# Editing a minibinder against a Sel1 repeat protein

Our target was a Sel1 repeat family protein from Flavobacterium, possibly a single domain of it: MKNYLLLLLLLVISCNEKVESKKNTAMGSAFYEGYRNEPKLEELWKSAYKKGDTISYLEMMDIFVLSGHENEFLYYAICMADKHNYRHANIEVYDILRKLPERNDRMNKIANYYLLRAIESGHKGAIRDLKERFGTDSPPKSEDYWKTIQ

Our starting point was this minibinder of 88 residues: MSKKEKLAERIEELFKSLLKNSDNPKFVKKILEHLIFRLEDDFDDSPPFEEMYKFLKEALKIDDSEELKKFIKKNAKKQIKKFKKSVD

Let's begin with the site. Binder helix 1 lay along the target's F31, I55 and acidic E59 and D62. Binder helix 2 ran from a nonpolar patch around target M61, V65 and L66, past the acidic E92 and D95, to R87, H88 and the loop around H123.

Every structure and binding outcome here was predicted by computation, and none was measured. Each variant was built on the running best, and its edits were kept only if it came out ahead. As we go, edited residues belong to the binder, and their contact partners to the target.

## 1. R10M and F37Y

In helix 1, R10 lay against E59 and formed a salt bridge with D62. In helix 2, F37 rested on M61, I91, E92 and D95. Against the starting design, this variant tied on predicted affinity.

M10 touched I55, L58 and E59, while Y37 kept the ring's contacts and added hydrogen bonds to E92. These gains may have offset the lost salt bridge.

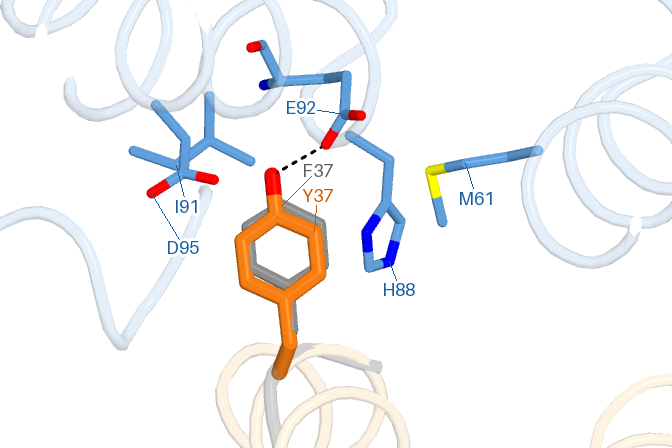
F37Y beside target M61, I91, E92 and D95, with the old side chain gray, the new one orange and target residues blue. Here and below, any dashes link polar atoms that lie close in one sampled model; only those that persist from model to model count as bonds in the text.

## 2. F37D and D42T

Here the ring that covered M61, I91, E92 and D95 was replaced, along with D42, which hydrogen-bonded to H88. Grafting these edits onto the running best loosened its predicted grip.

D37 lost the packing and sat near the similarly charged D95, and T42 only grazed R87. An acid facing an acidic patch was a likely cost.

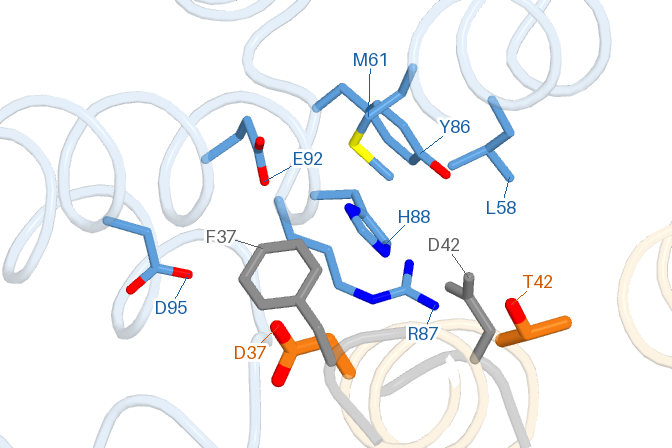
F37D and D42T with target M61, R87, H88, E92 and D95.

## 3. F37W and D41G

F37, lying across M61, I91, E92 and D95, became a larger ring. D41 had touched H123, salt-bridged R87 and hydrogen-bonded to the backbone of K124. One would have expected this variant to bind about as tightly as the running best.

W37 leaned on I91 and H123, and G41 made a backbone hydrogen bond to R87. New backbone bonds may have compensated for the missing aspartate.

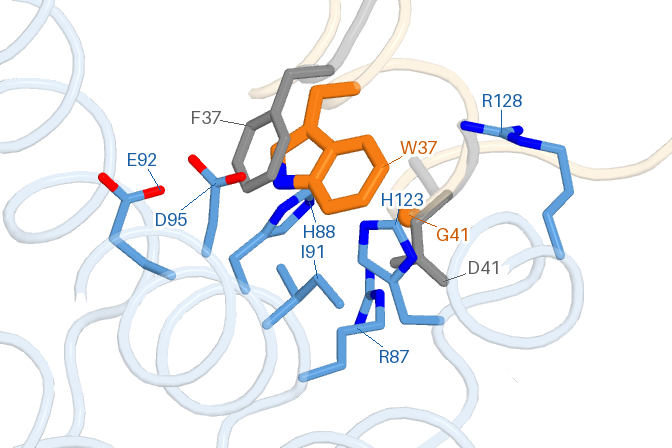
F37W and D41G among target R87, I91, E92 and H123.

## 4. I31V and E40L

I31 only brushed L66, whereas E40 salt-bridged R128 and R133 and shared a backbone hydrogen bond with G125. With both edits in place, predicted binding fell.

V31 still brushed L66. L40 rested against R128 without any of those polar links, which seemed the likelier source of the loss.

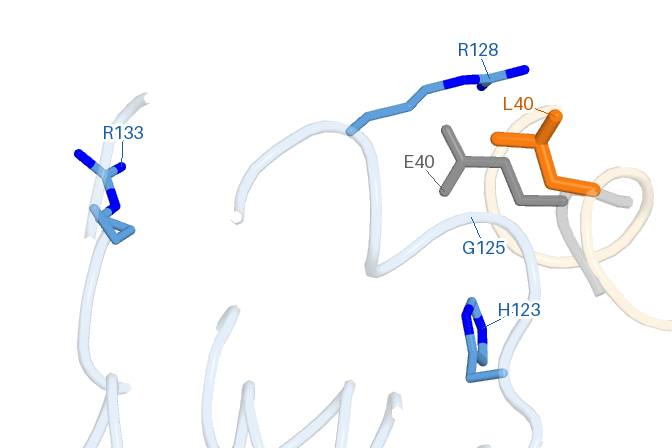
E40L near target G125, R128 and R133.

## 5. L14E and F27L

L14 sat against F31 and D62, and F27 against M27, G28, F31 and L66. Against the running best, this variant lost heavily on predicted affinity.

E14 still reached F31 but brought a negative charge next to D62, while L27 kept only M27. Repulsion and thinner nonpolar packing could both have contributed.

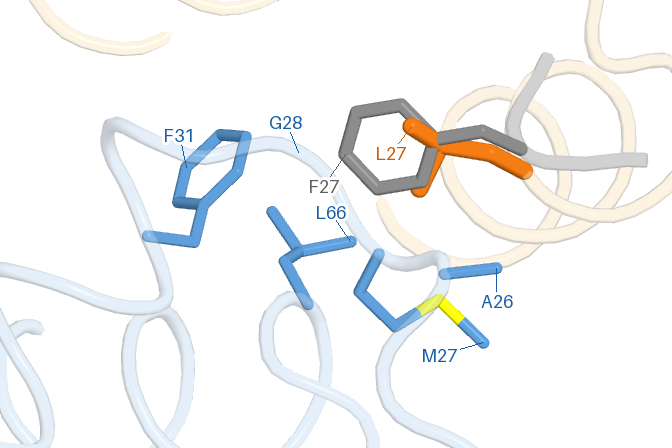
F27L with target M27, G28, F31 and L66.

## 6. K30F and H34F

Now to the middle of helix 2. K30 touched M27 and V65 and paired with E70. H34 nestled among M61, D62, V65 and L66, hydrogen-bonding to D62. Introducing the two phenylalanines greatly loosened the modelled grip.

The binder adopted a different pose, with F30 against residues including I78 and L97, and F34 against L74 and Y75. The original placement probably depended on one or both polar side chains.

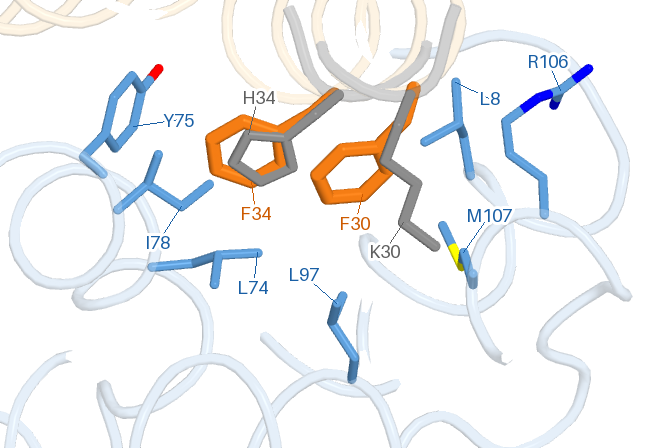
K30F and H34F, with the old binder laid onto the new pose, near target L74, Y75, I78 and L97.

## 7. L7Y and K84I

L7, in helix 1, touched I55, while K84, in helix 4, had no lasting contact with the target. This variant was expected to bind more tightly than the running best, and both edits were carried forward.

Y7 spanned I55 and L58, and I84 remained off the interface. The broader ring plausibly covered more nonpolar surface, although neither edit was tested alone.

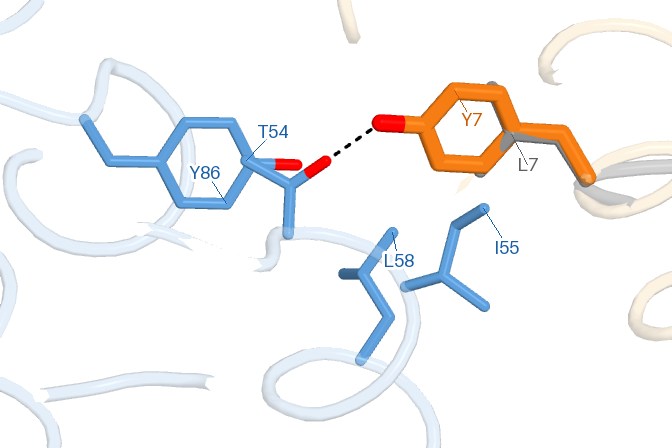
L7Y beside target T54, I55, L58 and Y86.

## 8. L14R and F37M

L14 lay against F31 and D62, and F37 now touched M61, H88, I91, E92 and D95. With these edits in place, computed binding fell sharply.

The binder could not be placed reliably on the target, so there were no new contacts to explain the loss or divide the blame.

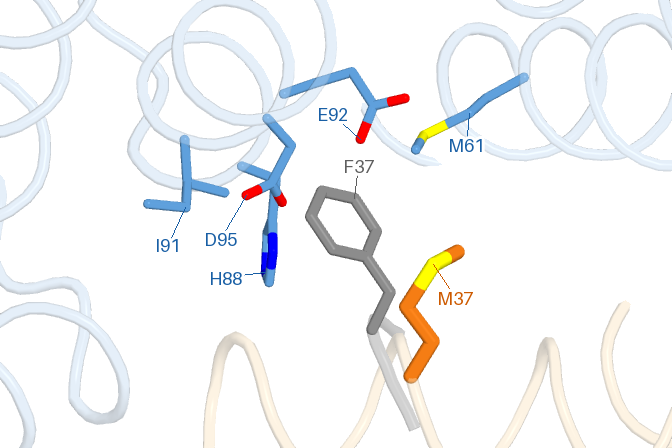
F37M with target M61, H88, I91, E92 and D95.

## 9. R10E and D42E

This variant reversed the charge of R10, the partner of E59 and D62, and lengthened D42, which now had no consistent partner. It tied with the running best on predicted affinity.

E10 sat near the acidic E59 and D62, while E42 gained a salt bridge to R87. Perhaps the effects cancelled, or perhaps the arginine's bridge mattered less than it appeared to.

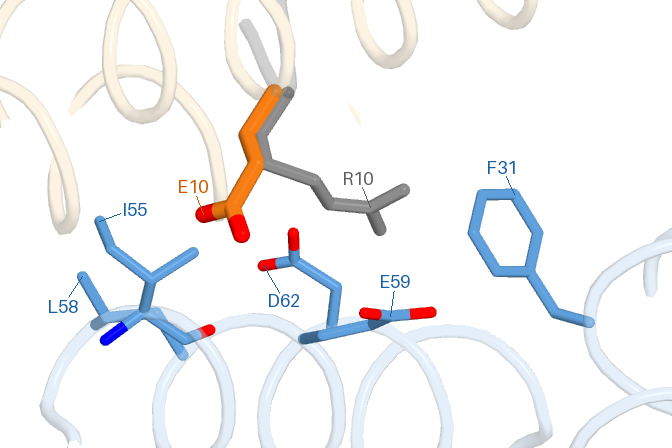
R10E near target I55, L58, E59 and D62.

## 10. S17A and D41S

S17, in helix 1, touched F31. D41, late in helix 2, touched H123 and salt-bridged R87. Grafting both edits onto the running best improved its predicted grip, so both were kept.

A17 stayed against F31. S41 touched H88, hydrogen-bonded to H123 and made a backbone hydrogen bond to R87, and binder D42 engaged H88 too. Alanine may have suited the aromatic neighbour, and a small hydroxyl the space by the histidines.

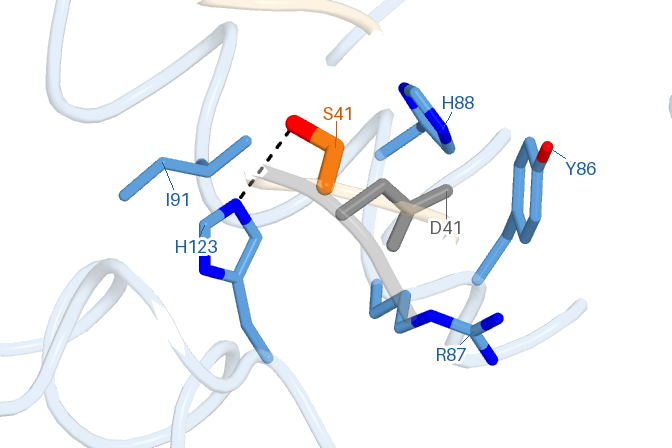
D41S among target R87, H88, I91 and H123.

## 11. Y7S and D45S

Y7 covered I55 and L58, while the loop residue D45 made no persistent contact. One would have expected this variant to bind more weakly than the running best.

S7 scarcely reached I55, and S45 found no partner. That pointed to lost nonpolar coverage at position 7.

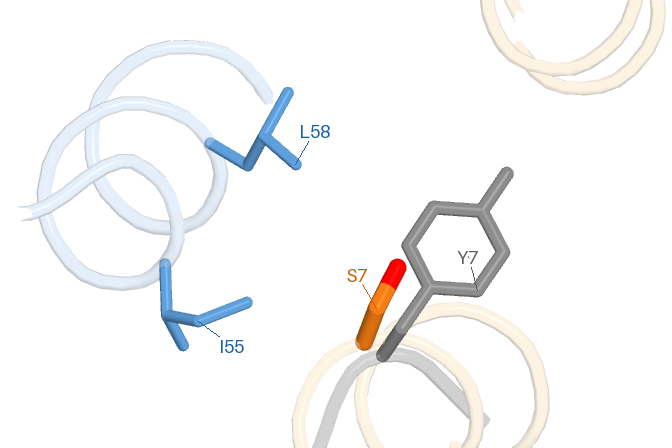
Y7S beside target I55 and L58.

## 12. E40Y and S41Y

By now E40 only skimmed H123, K124 and G125, while S41 engaged R87, H88 and H123. With two tyrosines in place, predicted binding dropped steeply.

Y40 leaned on R128. Y41 reached I91, H123, G125, A126 and D129 but left R87 and H88, and binder L14 lost F31. The added bulk may have disturbed the binder's seating despite the new contacts.

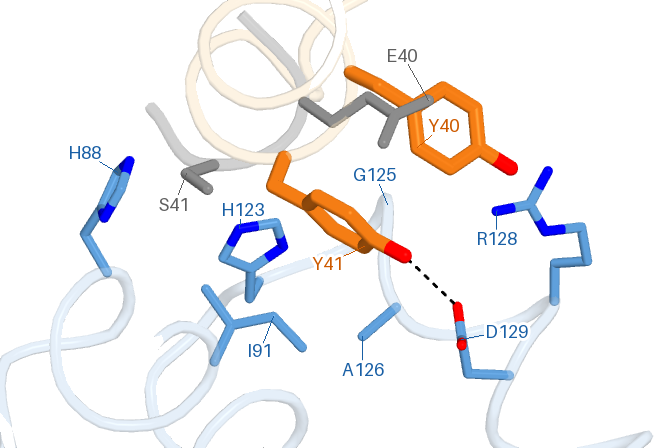
S41Y and E40Y with target I91, H123, R128 and D129.

## 13. R10M and S41E

R10 again faced E59 and D62, and S41 sat among R87, H88 and H123. Against the running best, this variant lost by a wide margin on predicted affinity.

M10 touched I55, L58 and E59. E41 kept both histidines but lost the bond to R87, and binder D42 lost its own bridge to R87. Since R10M had appeared in a tie earlier, the longer side chain at 41 was the stronger suspect.

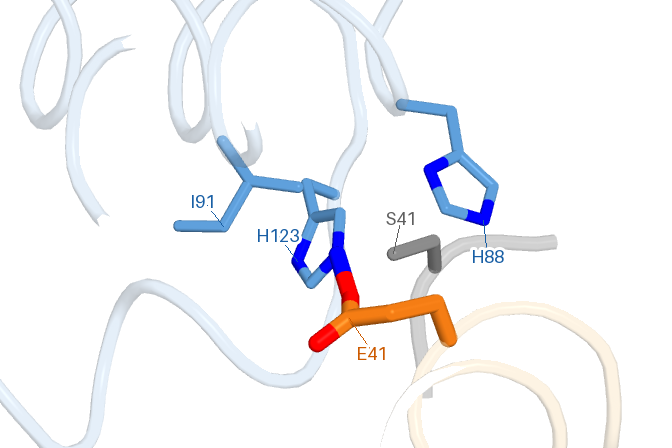
S41E near target H88, I91 and H123.

## 14. R10A and F37A

Two large side chains were trimmed: R10, from E59 and D62, and F37, from M61, I91, E92 and D95. These edits greatly loosened the running best's computed grip.

Neither alanine held a contact with the target. A methyl group was presumably too short to reach either patch.

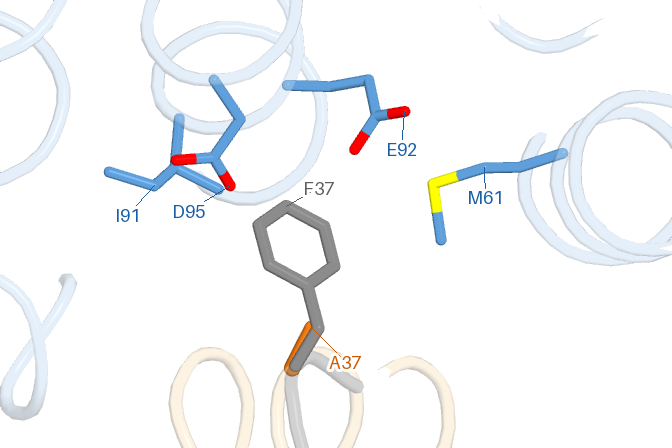
F37A with target M61, I91, E92 and D95.

## 15. H34K and S41D

H34 hydrogen-bonded to D62 amid M61, V65 and L66. S41, beside R87, H88 and H123, reverted to aspartate. The variant was expected to bind far more weakly than the running best.

The pose shifted. K34 kept V65 but turned to E70, E92 and D95, while D41 bridged to R87. The new salt bridges apparently could not make up for the fit of the histidine, the serine or both.

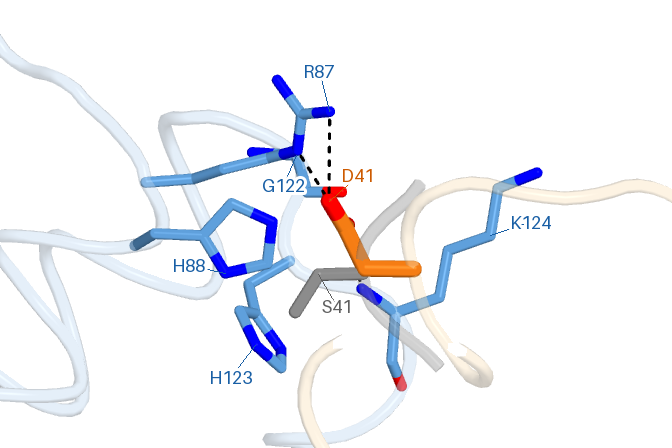
S41D, with the old binder laid onto the new pose, near target R87, H88, H123 and K124.

## 16. E40S and F43E

E40 lightly touched H123, K124 and G125, and the loop residue F43 just grazed K124. With both edits in place, predicted binding stayed about level.

S40 shared a backbone hydrogen bond with G125, and E43 bonded to K124 and salt-bridged R128. Binder S41, however, lost its hydrogen bond to H123, possibly cancelling those gains.

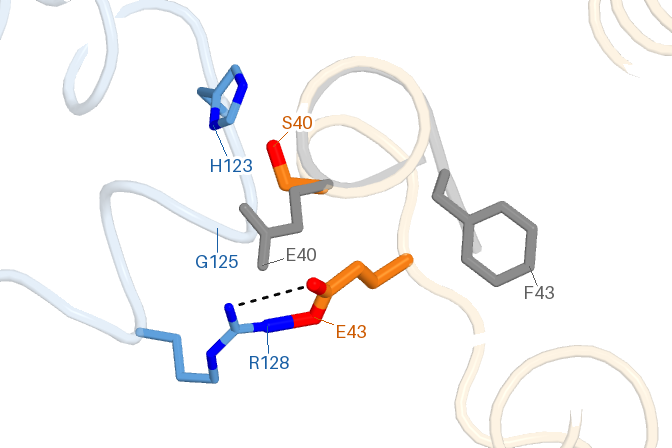
E40S and F43E beside target H123, G125 and R128.

## 17. F37K and D45S

F37 still lay across M61, I91, E92 and D95, and D45 still lacked a regular partner. Against the running best, this variant won on predicted affinity, and both edits were carried forward.

K37 formed salt bridges with E70, E92 and D95, despite the target's nearby K99. S45 stayed out of contact, so matching the acidic cluster was the likely gain. Notice that lysine at 34 had reached the same acids, but this time binder H34 remained in place.

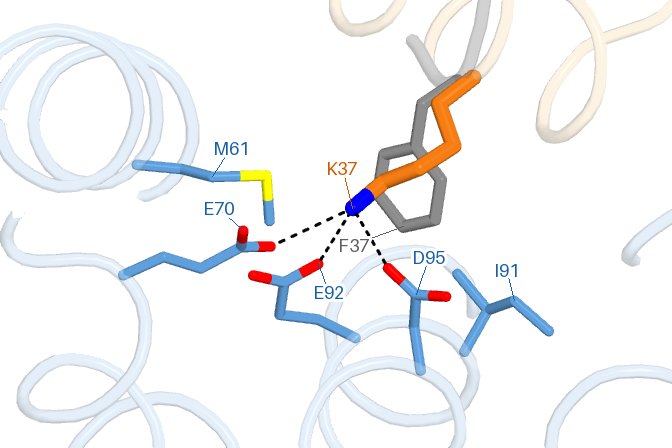
F37K among target M61, E70, I91, E92 and D95.

## 18. F27H and H34L

F27 rested on F31 and L66, and H34 touched M61, V65 and L66 while hydrogen-bonding to D62. Grafting these edits onto the running best loosened its predicted grip.

H27 traded its packing for a hydrogen bond to T25. L34 touched D62, V65 and L66, but its side chain could not hydrogen-bond. Either exchange could have caused the loss.

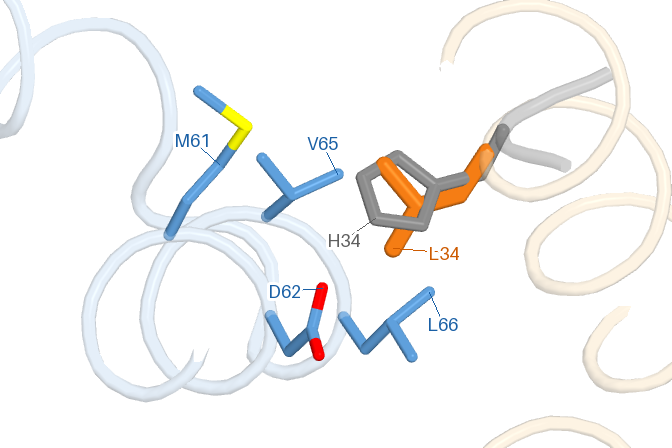
H34L with target M61, D62, V65 and L66.

## 19. F27L and R38G

F27 covered F31 and L66, while R38, in helix 2, lay along L58 and H88 and salt-bridged D62. One would have expected this variant to bind more weakly than the running best.

L27 only skimmed G28 and L66, and G38 hardly reached H88. Lost packing and the missing bridge probably mattered, and glycine may also have weakened the helix.

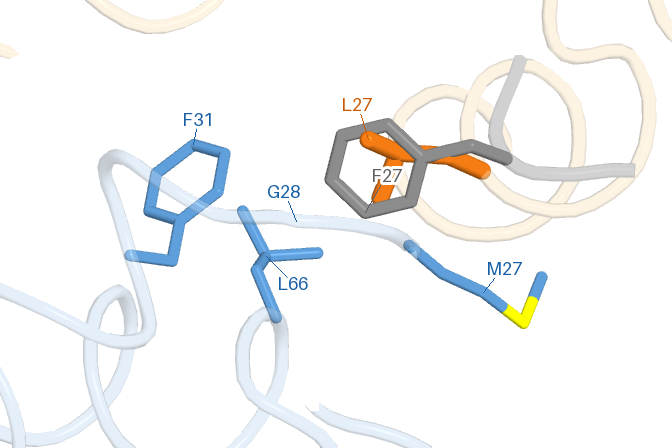
F27L near target M27, G28, F31 and L66.

## The final design and what this target wants

The overall best was variant 17, carrying L7Y, S17A, F37K, D41S, D45S and K84I: MSKKEKYAERIEELFKALLKNSDNPKFVKKILEHLIKRLESDFDSSPPFEEMYKFLKEALKIDDSEELKKFIKKNAKKQIKKFIKSVD

It was predicted to bind far better than the starting design, with a confidently modelled interface.

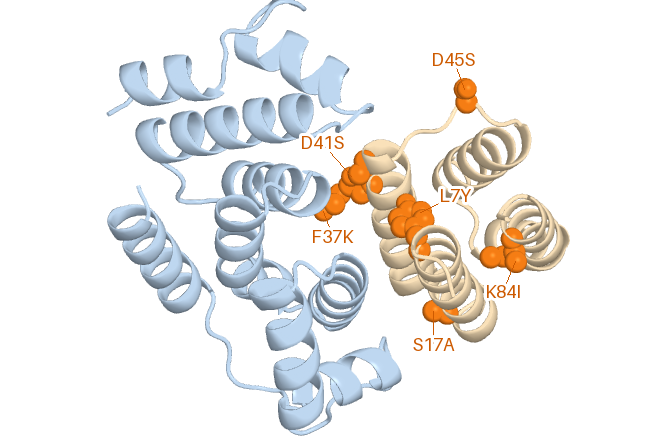
The whole final complex, with the target pale blue, the binder pale orange and side chains that differ from the start as orange spheres.

So what should we take away? Edits came in pairs, so each preference is an inference. On binder helix 1, the predictions favored a broad ring at 7 near target I55 and L58, leucine at 14, and alanine at 17 against target F31. Position 10 tolerated different side chains in some pairings.

On binder helix 2, they favored phenylalanine at 27 against target F31 and L66, and keeping K30, H34 and R38, the last two engaging target D62. At 37, aromatic rings were serviceable, but lysine reaching target E70, E92 and D95 fared best. At 41, they favored a small serine which, with binder D42, engaged target R87, H88 and H123.

The predictions argued against charge at 14, an acid or alanine at 37, long or bulky side chains at 41, replacing H34, and shrinking 7, 27 or 38. Overall, they favored covering the target's nonpolar patches and meeting its acids with positive charge from positions that left the binder's pose intact.